Interviewer: The target is a pentapeptide repeat-containing protein, with this sequence: MADTTHLAILKQGVSVWNHWRKQNPEIQPDFKSADLRSAMLRLSSLKGLNLSQADLRQADLKGADLWEANLKGADLTDADLRGANLWGADLSQTQTFGANFQGTILTGACLLDWRIDSQTNFNHVLCRFIYCQANQQERFPLDPEVSFAPGDFVRWVQTI

The starting minibinder is: MTKKEKLKQAFDHFKELVTFYINLLSDAAKEDPELVTDESIEGFLSRLYIIYKDYVETVEEILR

Folding the sequences together gives this model.
Amino acid sequence: MADTTHLAILKQGVSVWNHWRKQNPEIQPDFKSADLRSAMLRLSSLKGLNLSQADLRQADLKGADLWEANLKGADLTDADLRGANLWGADLSQTQTFGANFQGTILTGACLLDWRIDSQTNFNHVLCRFIYCQANQQERFPLDPEVSFAPGDFVRWVQTI
Amino acid sequence: MTKKEKLKQAFDHFKELVTFYINLLSDAAKEDPELVTDESIEGFLSRLYIIYKDYVETVEEILR
Repeated sequence: MADTTHLAILKQGVSVWNHWRKQNPEIQPDFKSADLRSAMLRLSSLKGLNLSQADLRQADLKGADLWEANLKGADLTDADLRGANLWGADLSQTQTFGANFQGTILTGACLLDWRIDSQTNFNHVLCRFIYCQANQQERFPLDPEVSFAPGDFVRWVQTI
Repeated sequence: MTKKEKLKQAFDHFKELVTFYINLLSDAAKEDPELVTDESIEGFLSRLYIIYKDYVETVEEILR
């Protein structure tokens, strides 16, 4: 359940939110199930946040920092994630129809049961490995010394 | 693919990502200058470092 005080700060604008995060590093905002439809979140500091089940349809997340964010079950339909940092993020069970992941960093993300379609854009994604289970379990490729070569992730995701 | 072809692919991918991220920050600065903060610059540089490190590791793997 999203904290209404912190959600109100986020909705004041990204520069306000980013400053507040810097001034309050010990506070752990919780945006579970937040209504963030069409939210203007470009370059926002969302590292490590709980965004599980959030409604992010049509949100502008260009360049957002989502390092190790929890997005499990979030709705990213038509969201613009171009250049977002999703390293280690939990994207399990996300709806991504029409979402734009161009230029994202997806290394270490959990992609269990995520939903994609022909409109989901993965051009120029940087991804060396993913996890097939929550809590960074079941690395693929399995061998920790092996990584996706350039372009392998995009070819792989287009076959599922 | 030959080693030469793999190296070119890696370099082209690196160039495209660096150009993309430079334009992303440049476009943000033009459209909404309030978005350009110490934290957004730090995040931008961190992403450039990730791209650089990935490129170096890819080249090292090809040349083994």

All structures and binding effects here are computed estimates, untested by experiment.

In the first round, would L17E be a step backward for this binder?

Designer: Yes, predicted binding worsens. The binder's Leu17, on helix 1, rests against the target's Gly103, His124 and Leu126, while glutamate keeps only Leu126. A likely cost is placing a charge beside that nonpolar side chain, where it may shed water without finding a partner. Leu17 stays.

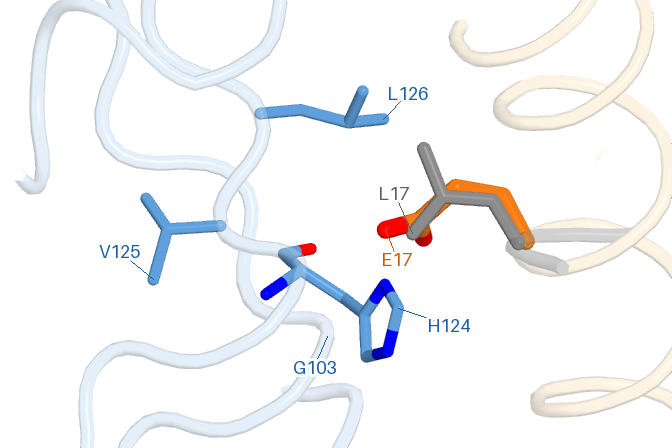
L17E beside target Gly103, His124, Val125 and Leu126, with the old side chain gray, the new one orange and target residues blue. Here and below, any dashes link polar atoms that lie close in one sampled model; the text follows the consensus of the predictions, so the two can differ.

Interviewer: Is the E16S variant a poorer binder than the best design so far?

Designer: No, it is predicted to be equivalent. The binder's Glu16, also on helix 1, lies against the target's His124 and hydrogen-bonds to it, whereas the shorter serine hardly reaches it. That contact seems to add little, perhaps because water competes for the same polar groups. The starting design stands.

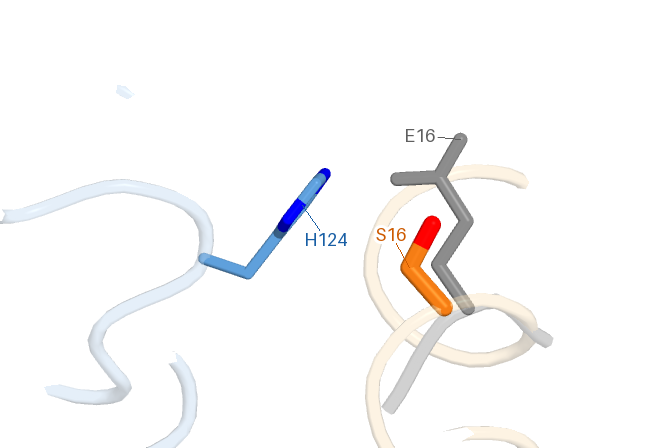
E16S with the target's His124.

Interviewer: If L17T were made, would binding suffer?

Designer: No, it is expected to hold steady. Threonine keeps the target's Leu126 and gives up Gly103 and His124, just as glutamate did, which suggests that charge was the earlier problem. New contacts may also compensate: binder His13 meets target His124, binder Ile51 meets target Leu126, and binder Glu61 hydrogen-bonds to target Ser147. With no net gain, Leu17 remains.

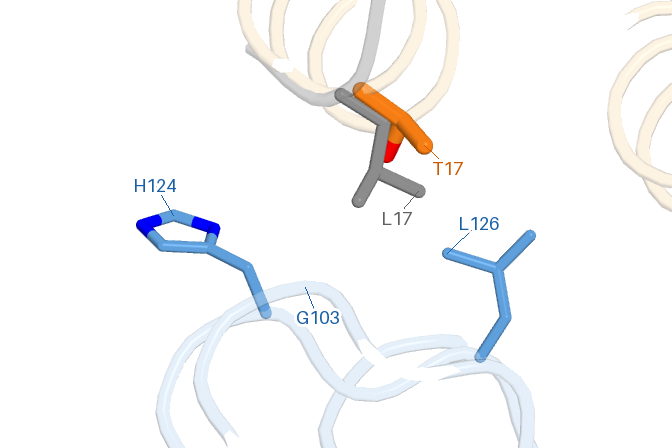
L17T near Gly103, His124 and Leu126 of the target.

Interviewer: Is the interaction likely to be reinforced by D54E?

Designer: Yes, the prediction has it reinforced. On helix 2, the binder's Asp54 touches the target's Leu126 and forms a salt bridge with its Arg128. Glutamate stays against both without that bridge, hydrogen-bonds to target Trp87 and Thr107, and nestles against the threonine. The extra methylene apparently carries the same charge to partners that aspartate cannot reach. D54E joins the best design so far.

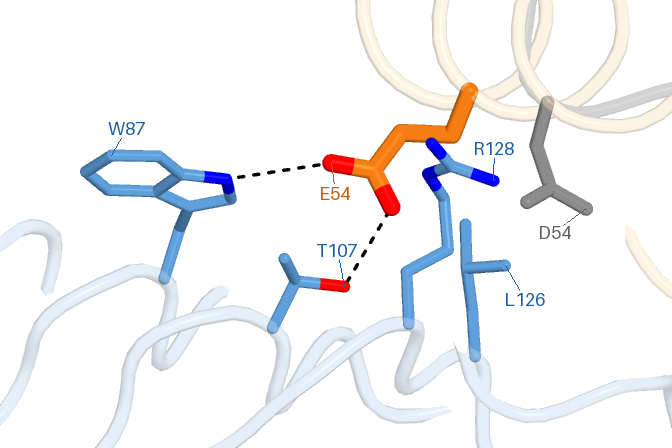
D54E among the target's Trp87, Thr107, Leu126 and Arg128.

Interviewer: True or false: adding Q9R would outperform the best design so far.

Designer: False, the two are predicted to tie. The binder's Gln9, on helix 1, leans on the target's Pro150, which arginine only grazes. That contact appears dispensable, and the positive charge finds no partner. Q9R is left out.

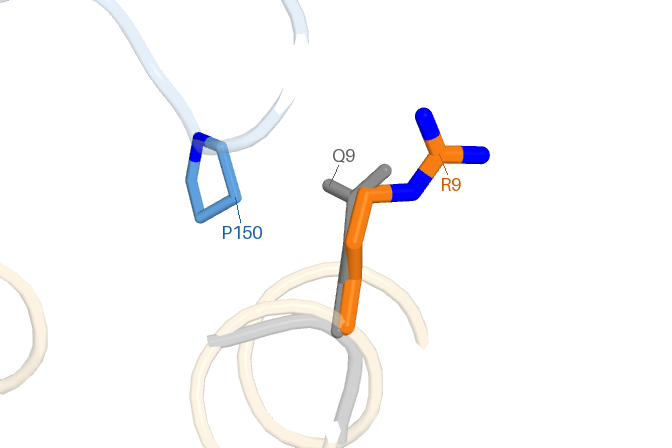
Q9R next to the target's Pro150.

Interviewer: Would F20Y and A28V together be a step backward?

Designer: Yes, modelled binding weakens. Both lie on helix 1. The binder's Phe20 covers the target's Arg82, Gly83, Gln102 and Gly103, and tyrosine loses Gly83. Valine at binder position 28 presses on target Arg42 and Leu43, which alanine scarcely reaches. The hydroxyl may displace the ring, or the branched valine may suit the helix poorly, but this round cannot separate them. Neither is kept.

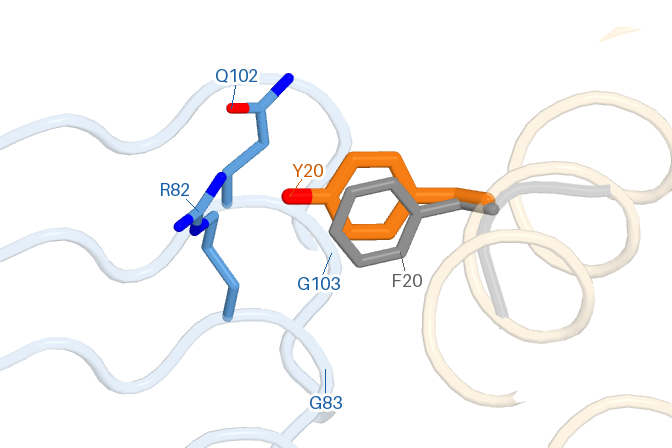
F20Y against target Arg82, Gly83, Gln102 and Gly103.

Interviewer: Is the E34D variant a poorer binder than the best design so far?

Designer: No, the two are computed to bind about equally. The binder's Glu34, in the loop between the helices, hydrogen-bonds through its backbone to the target's Ser15. Aspartate does the same, which probably explains why side-chain length matters little. Binder Leu17 slips off target His124 without evident cost. Glu34 stays.

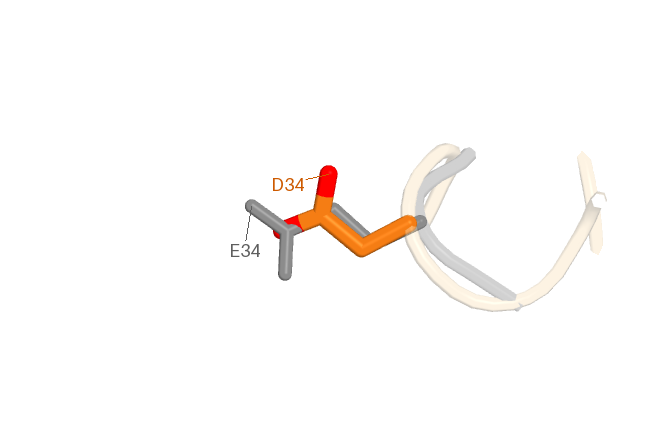
E34D, with no target residue near enough to be drawn.

Interviewer: If E61T were made, would binding suffer?

Designer: No, predicted binding holds steady. The binder's Glu61, late in helix 2, hydrogen-bonds to the backbone and side chain of target Ser147, and threonine loses both bonds. Among other shifts, the salt bridge to target Arg128 passes from binder Glu57 to Glu54, and binder Arg64 settles against target Glu145. This rearrangement may offset the loss. Glu61 is retained.

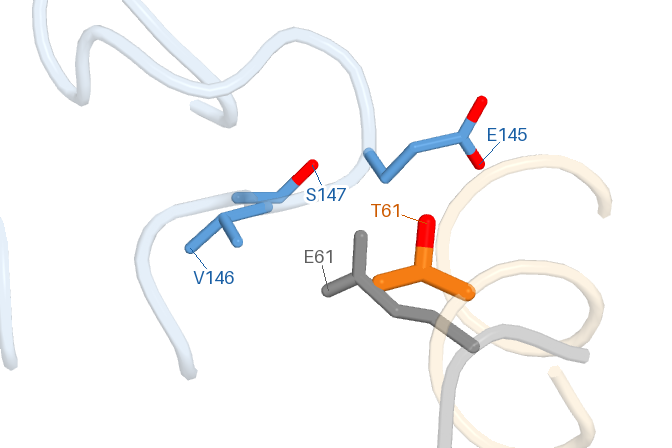
E61T beside the target's Glu145, Val146 and Ser147.

Interviewer: Is F20M likely to reinforce the interaction?

Designer: No, it is expected to undermine it. Like tyrosine, methionine keeps the target's Arg82, Gln102 and Gly103 but loses Gly83. Glycines leave the backbone exposed, and a flat phenyl ring plausibly covers it better than a flexible chain. Nearby, binder His13 trades target Val125 and Leu126 for His124, and binder Gln9 leaves target Pro150. Phe20 stays.

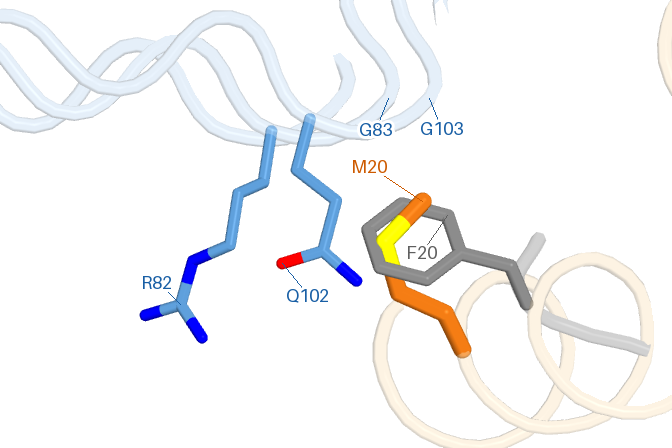
F20M with Arg82, Gly83, Gln102 and Gly103 of the target.

Interviewer: True or false: the Q9E variant would outperform the best design so far.

Designer: False, the prediction is a tie. Glutamate is nearly glutamine's shape and rests on the target's Pro150 too. Since neither a positive nor a negative charge makes a difference, binder position 9 looks permissive. Gln9 remains.

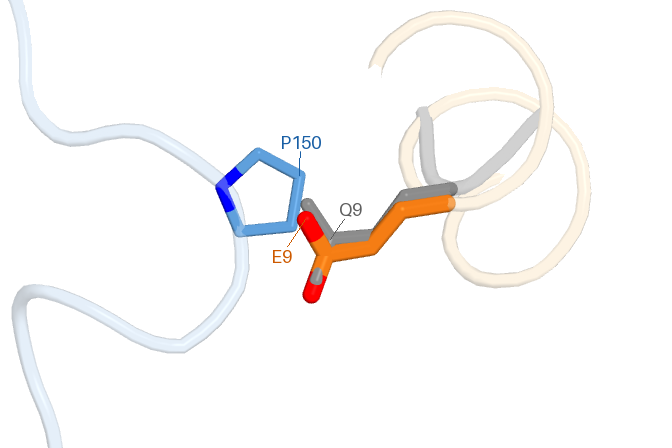
Q9E alongside the target's Pro150.

Interviewer: Would E42D with E61Y be a step backward?

Designer: Yes, predicted binding becomes far worse. Both are on helix 2. At binder position 42, aspartate preserves glutamate's salt bridge to target Lys22. At position 61, tyrosine exchanges the hydrogen bonds to target Ser147 for contact with Val146. Binder His13 also loses its hold on target Val125 and Pro150.

Threonine gave up the Ser147 bonds harmlessly, so their loss alone does not explain the drop. Tyrosine's bulk could be responsible, but E42D cannot be ruled out. Both are dropped.

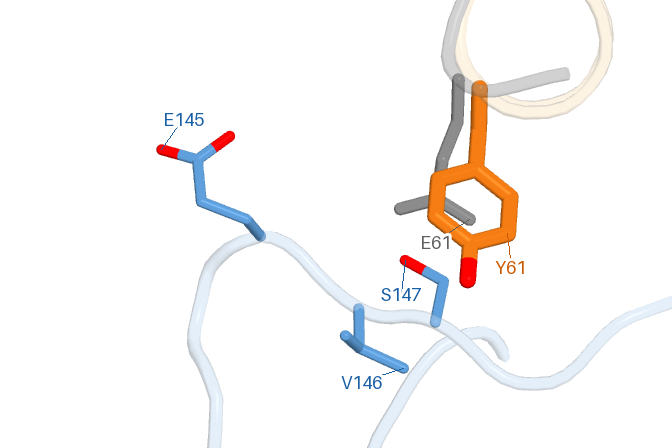
E61Y near target Glu145, Val146 and Ser147.

Interviewer: Is the Y21Q variant a poorer binder than the best design so far?

Designer: No, it is predicted to be a better one. In the best design so far, Tyr21 on helix 1 only brushes the target's Gly83, whereas glutamine hydrogen-bonds to that glycine's backbone. A slimmer, flexible donor probably fits there more easily.

Helix 2 adjusts too: binder Ser40 meets target Leu43 and binder Ile51 meets target Ile105, although binder Arg47 loses its own bond to Gly83. Y21Q is carried forward with D54E.

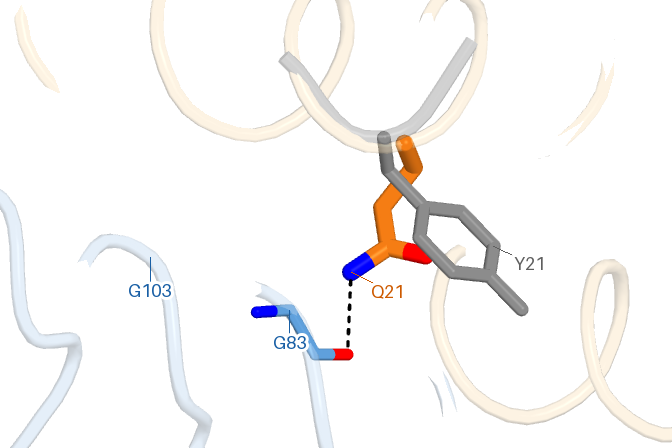
Y21Q beside the target's Gly83 and Gly103.

Interviewer: If E16Y and E39K were both made, would binding suffer?

Designer: No, modelled binding actually improves. At binder position 16, tyrosine replaces glutamate's hydrogen bond to target His124 with packing, and hydrogen-bonds to target Gln102. On helix 2, binder Glu39 touches Asn18 and Lys22 in a target helix, and lysine extends that to target Arg21 and Ser45. With positive neighbors, any benefit from lysine more likely reflects reach than charge.

Binder Thr37 also gains a hydrogen bond to target Asn18, and binder His13 moves its hydrogen bond from the backbone of target Val125 to that of His124. Both mutations are kept, though neither can take the credit alone.

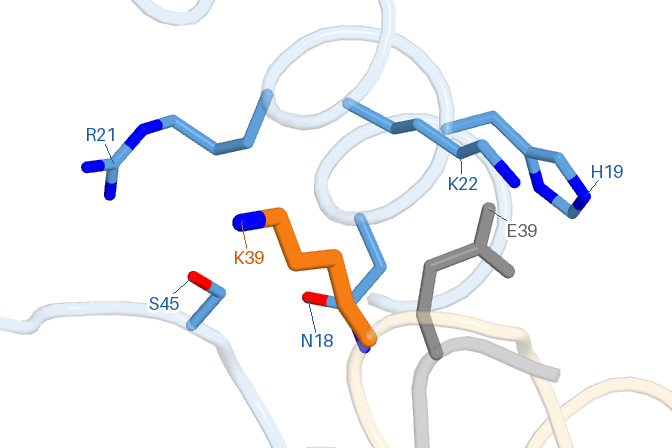
E39K among target Asn18, His19, Arg21, Lys22 and Ser45.

Interviewer: Is the interaction likely to be reinforced by D38E?

Designer: No, the prediction leaves it as is. The binder's Asp38, at the start of helix 2, forms a salt bridge with the target's Lys22. Glutamate keeps touching the lysine but loses the bridge. Such pairs often contribute little when water can reach them, which may apply here. Asp38 stays.

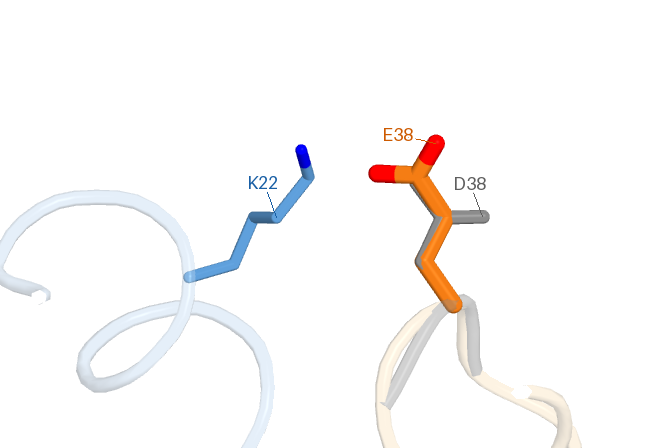
D38E with the target's Lys22.

Interviewer: True or false: the H13M variant would outperform the best design so far.

Designer: False, they are expected to tie. The binder's His13, on helix 1, hydrogen-bonds to the backbone of target His124 and touches that residue, Leu126 and Pro150. Methionine retains only the packing against His124, and binder Ile50 parts from target Trp87. The contacts do not explain why those losses cost so little. His13 is retained.

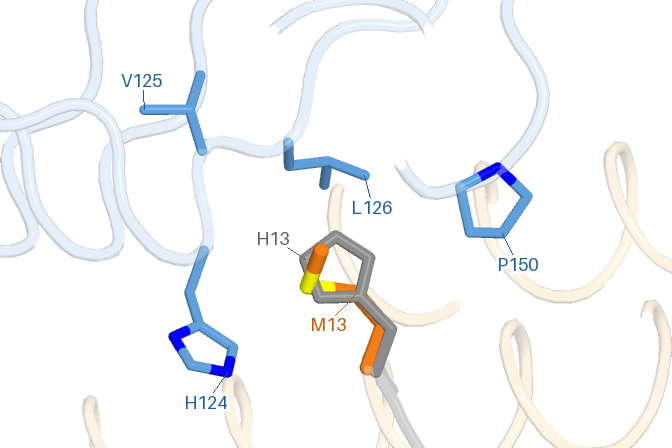
H13M near the target's His124, Val125, Leu126 and Pro150.

Interviewer: Would K39G be a step backward?

Designer: No, the prediction is more like standing still. Glycine gives up the binder lysine's packing against target Asn18, Arg21, Lys22 and Ser45. Elsewhere, binder Glu42 replaces Asp38 in the salt bridge to target Lys22, binder Gln9 gains a hydrogen bond to target Pro150, and binder Glu34 loses its bond to target Ser15.

The lysine side chain thus seems dispensable. The earlier gain might come from Tyr16 or from removing Glu39, but neither is isolated. Lys39 remains.

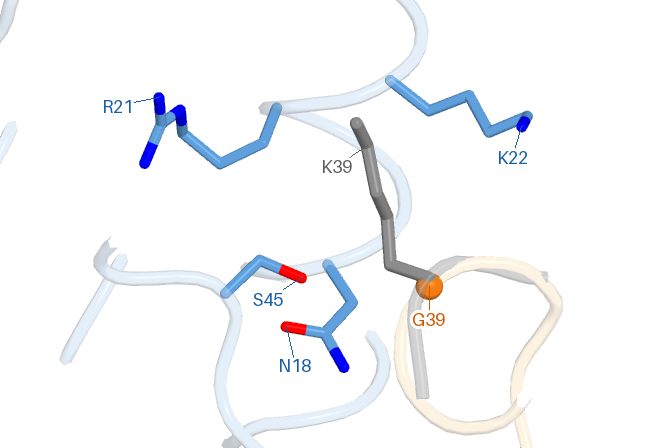
K39G beside target Asn18, Arg21, Lys22 and Ser45.

Interviewer: Which design comes out best overall?

Designer: The one carrying E16Y, Y21Q, E39K and D54E. It is predicted to bind far better than the start, and its interface is modelled with confidence. Its sequence is: MTKKEKLKQAFDHFKYLVTFQINLLSDAAKEDPELVTDKSIEGFLSRLYIIYKEYVETVEEILR

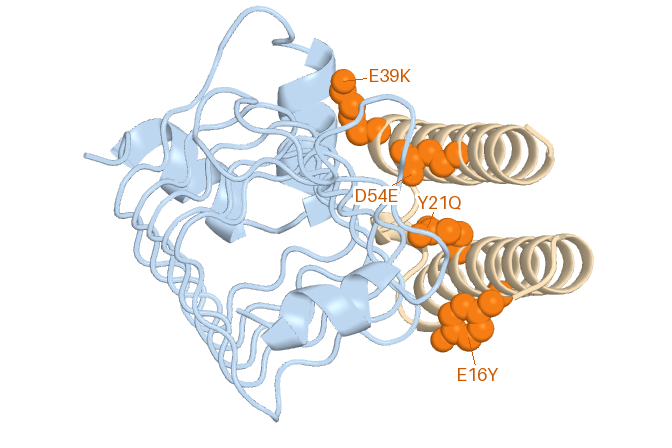
The whole final complex, with the target pale blue, the binder pale orange and the side chains that differ from the start as orange spheres.

Interviewer: What does this target want from a binder?

Designer: On helix 1, the predictions favor phenylalanine at position 20, covering the target's Gly83 and Gly103, and glutamine at 21, bonding to the Gly83 backbone. Position 17 does best uncharged, as leucine or threonine beside target Leu126. On helix 2, they favor glutamate at 54, long enough to reach target Trp87 and Thr107. Binder Tyr16 and Lys39 are favored as a pair, although glycine serves about as well at 39.

Binder positions 9, 13, 34 and 38 tolerate the mutations tried, so a modelled contact is not necessarily an important one. The predictions argue against a negative charge at 17, methionine at 20, F20Y combined with A28V and, most strongly, E42D combined with E61Y.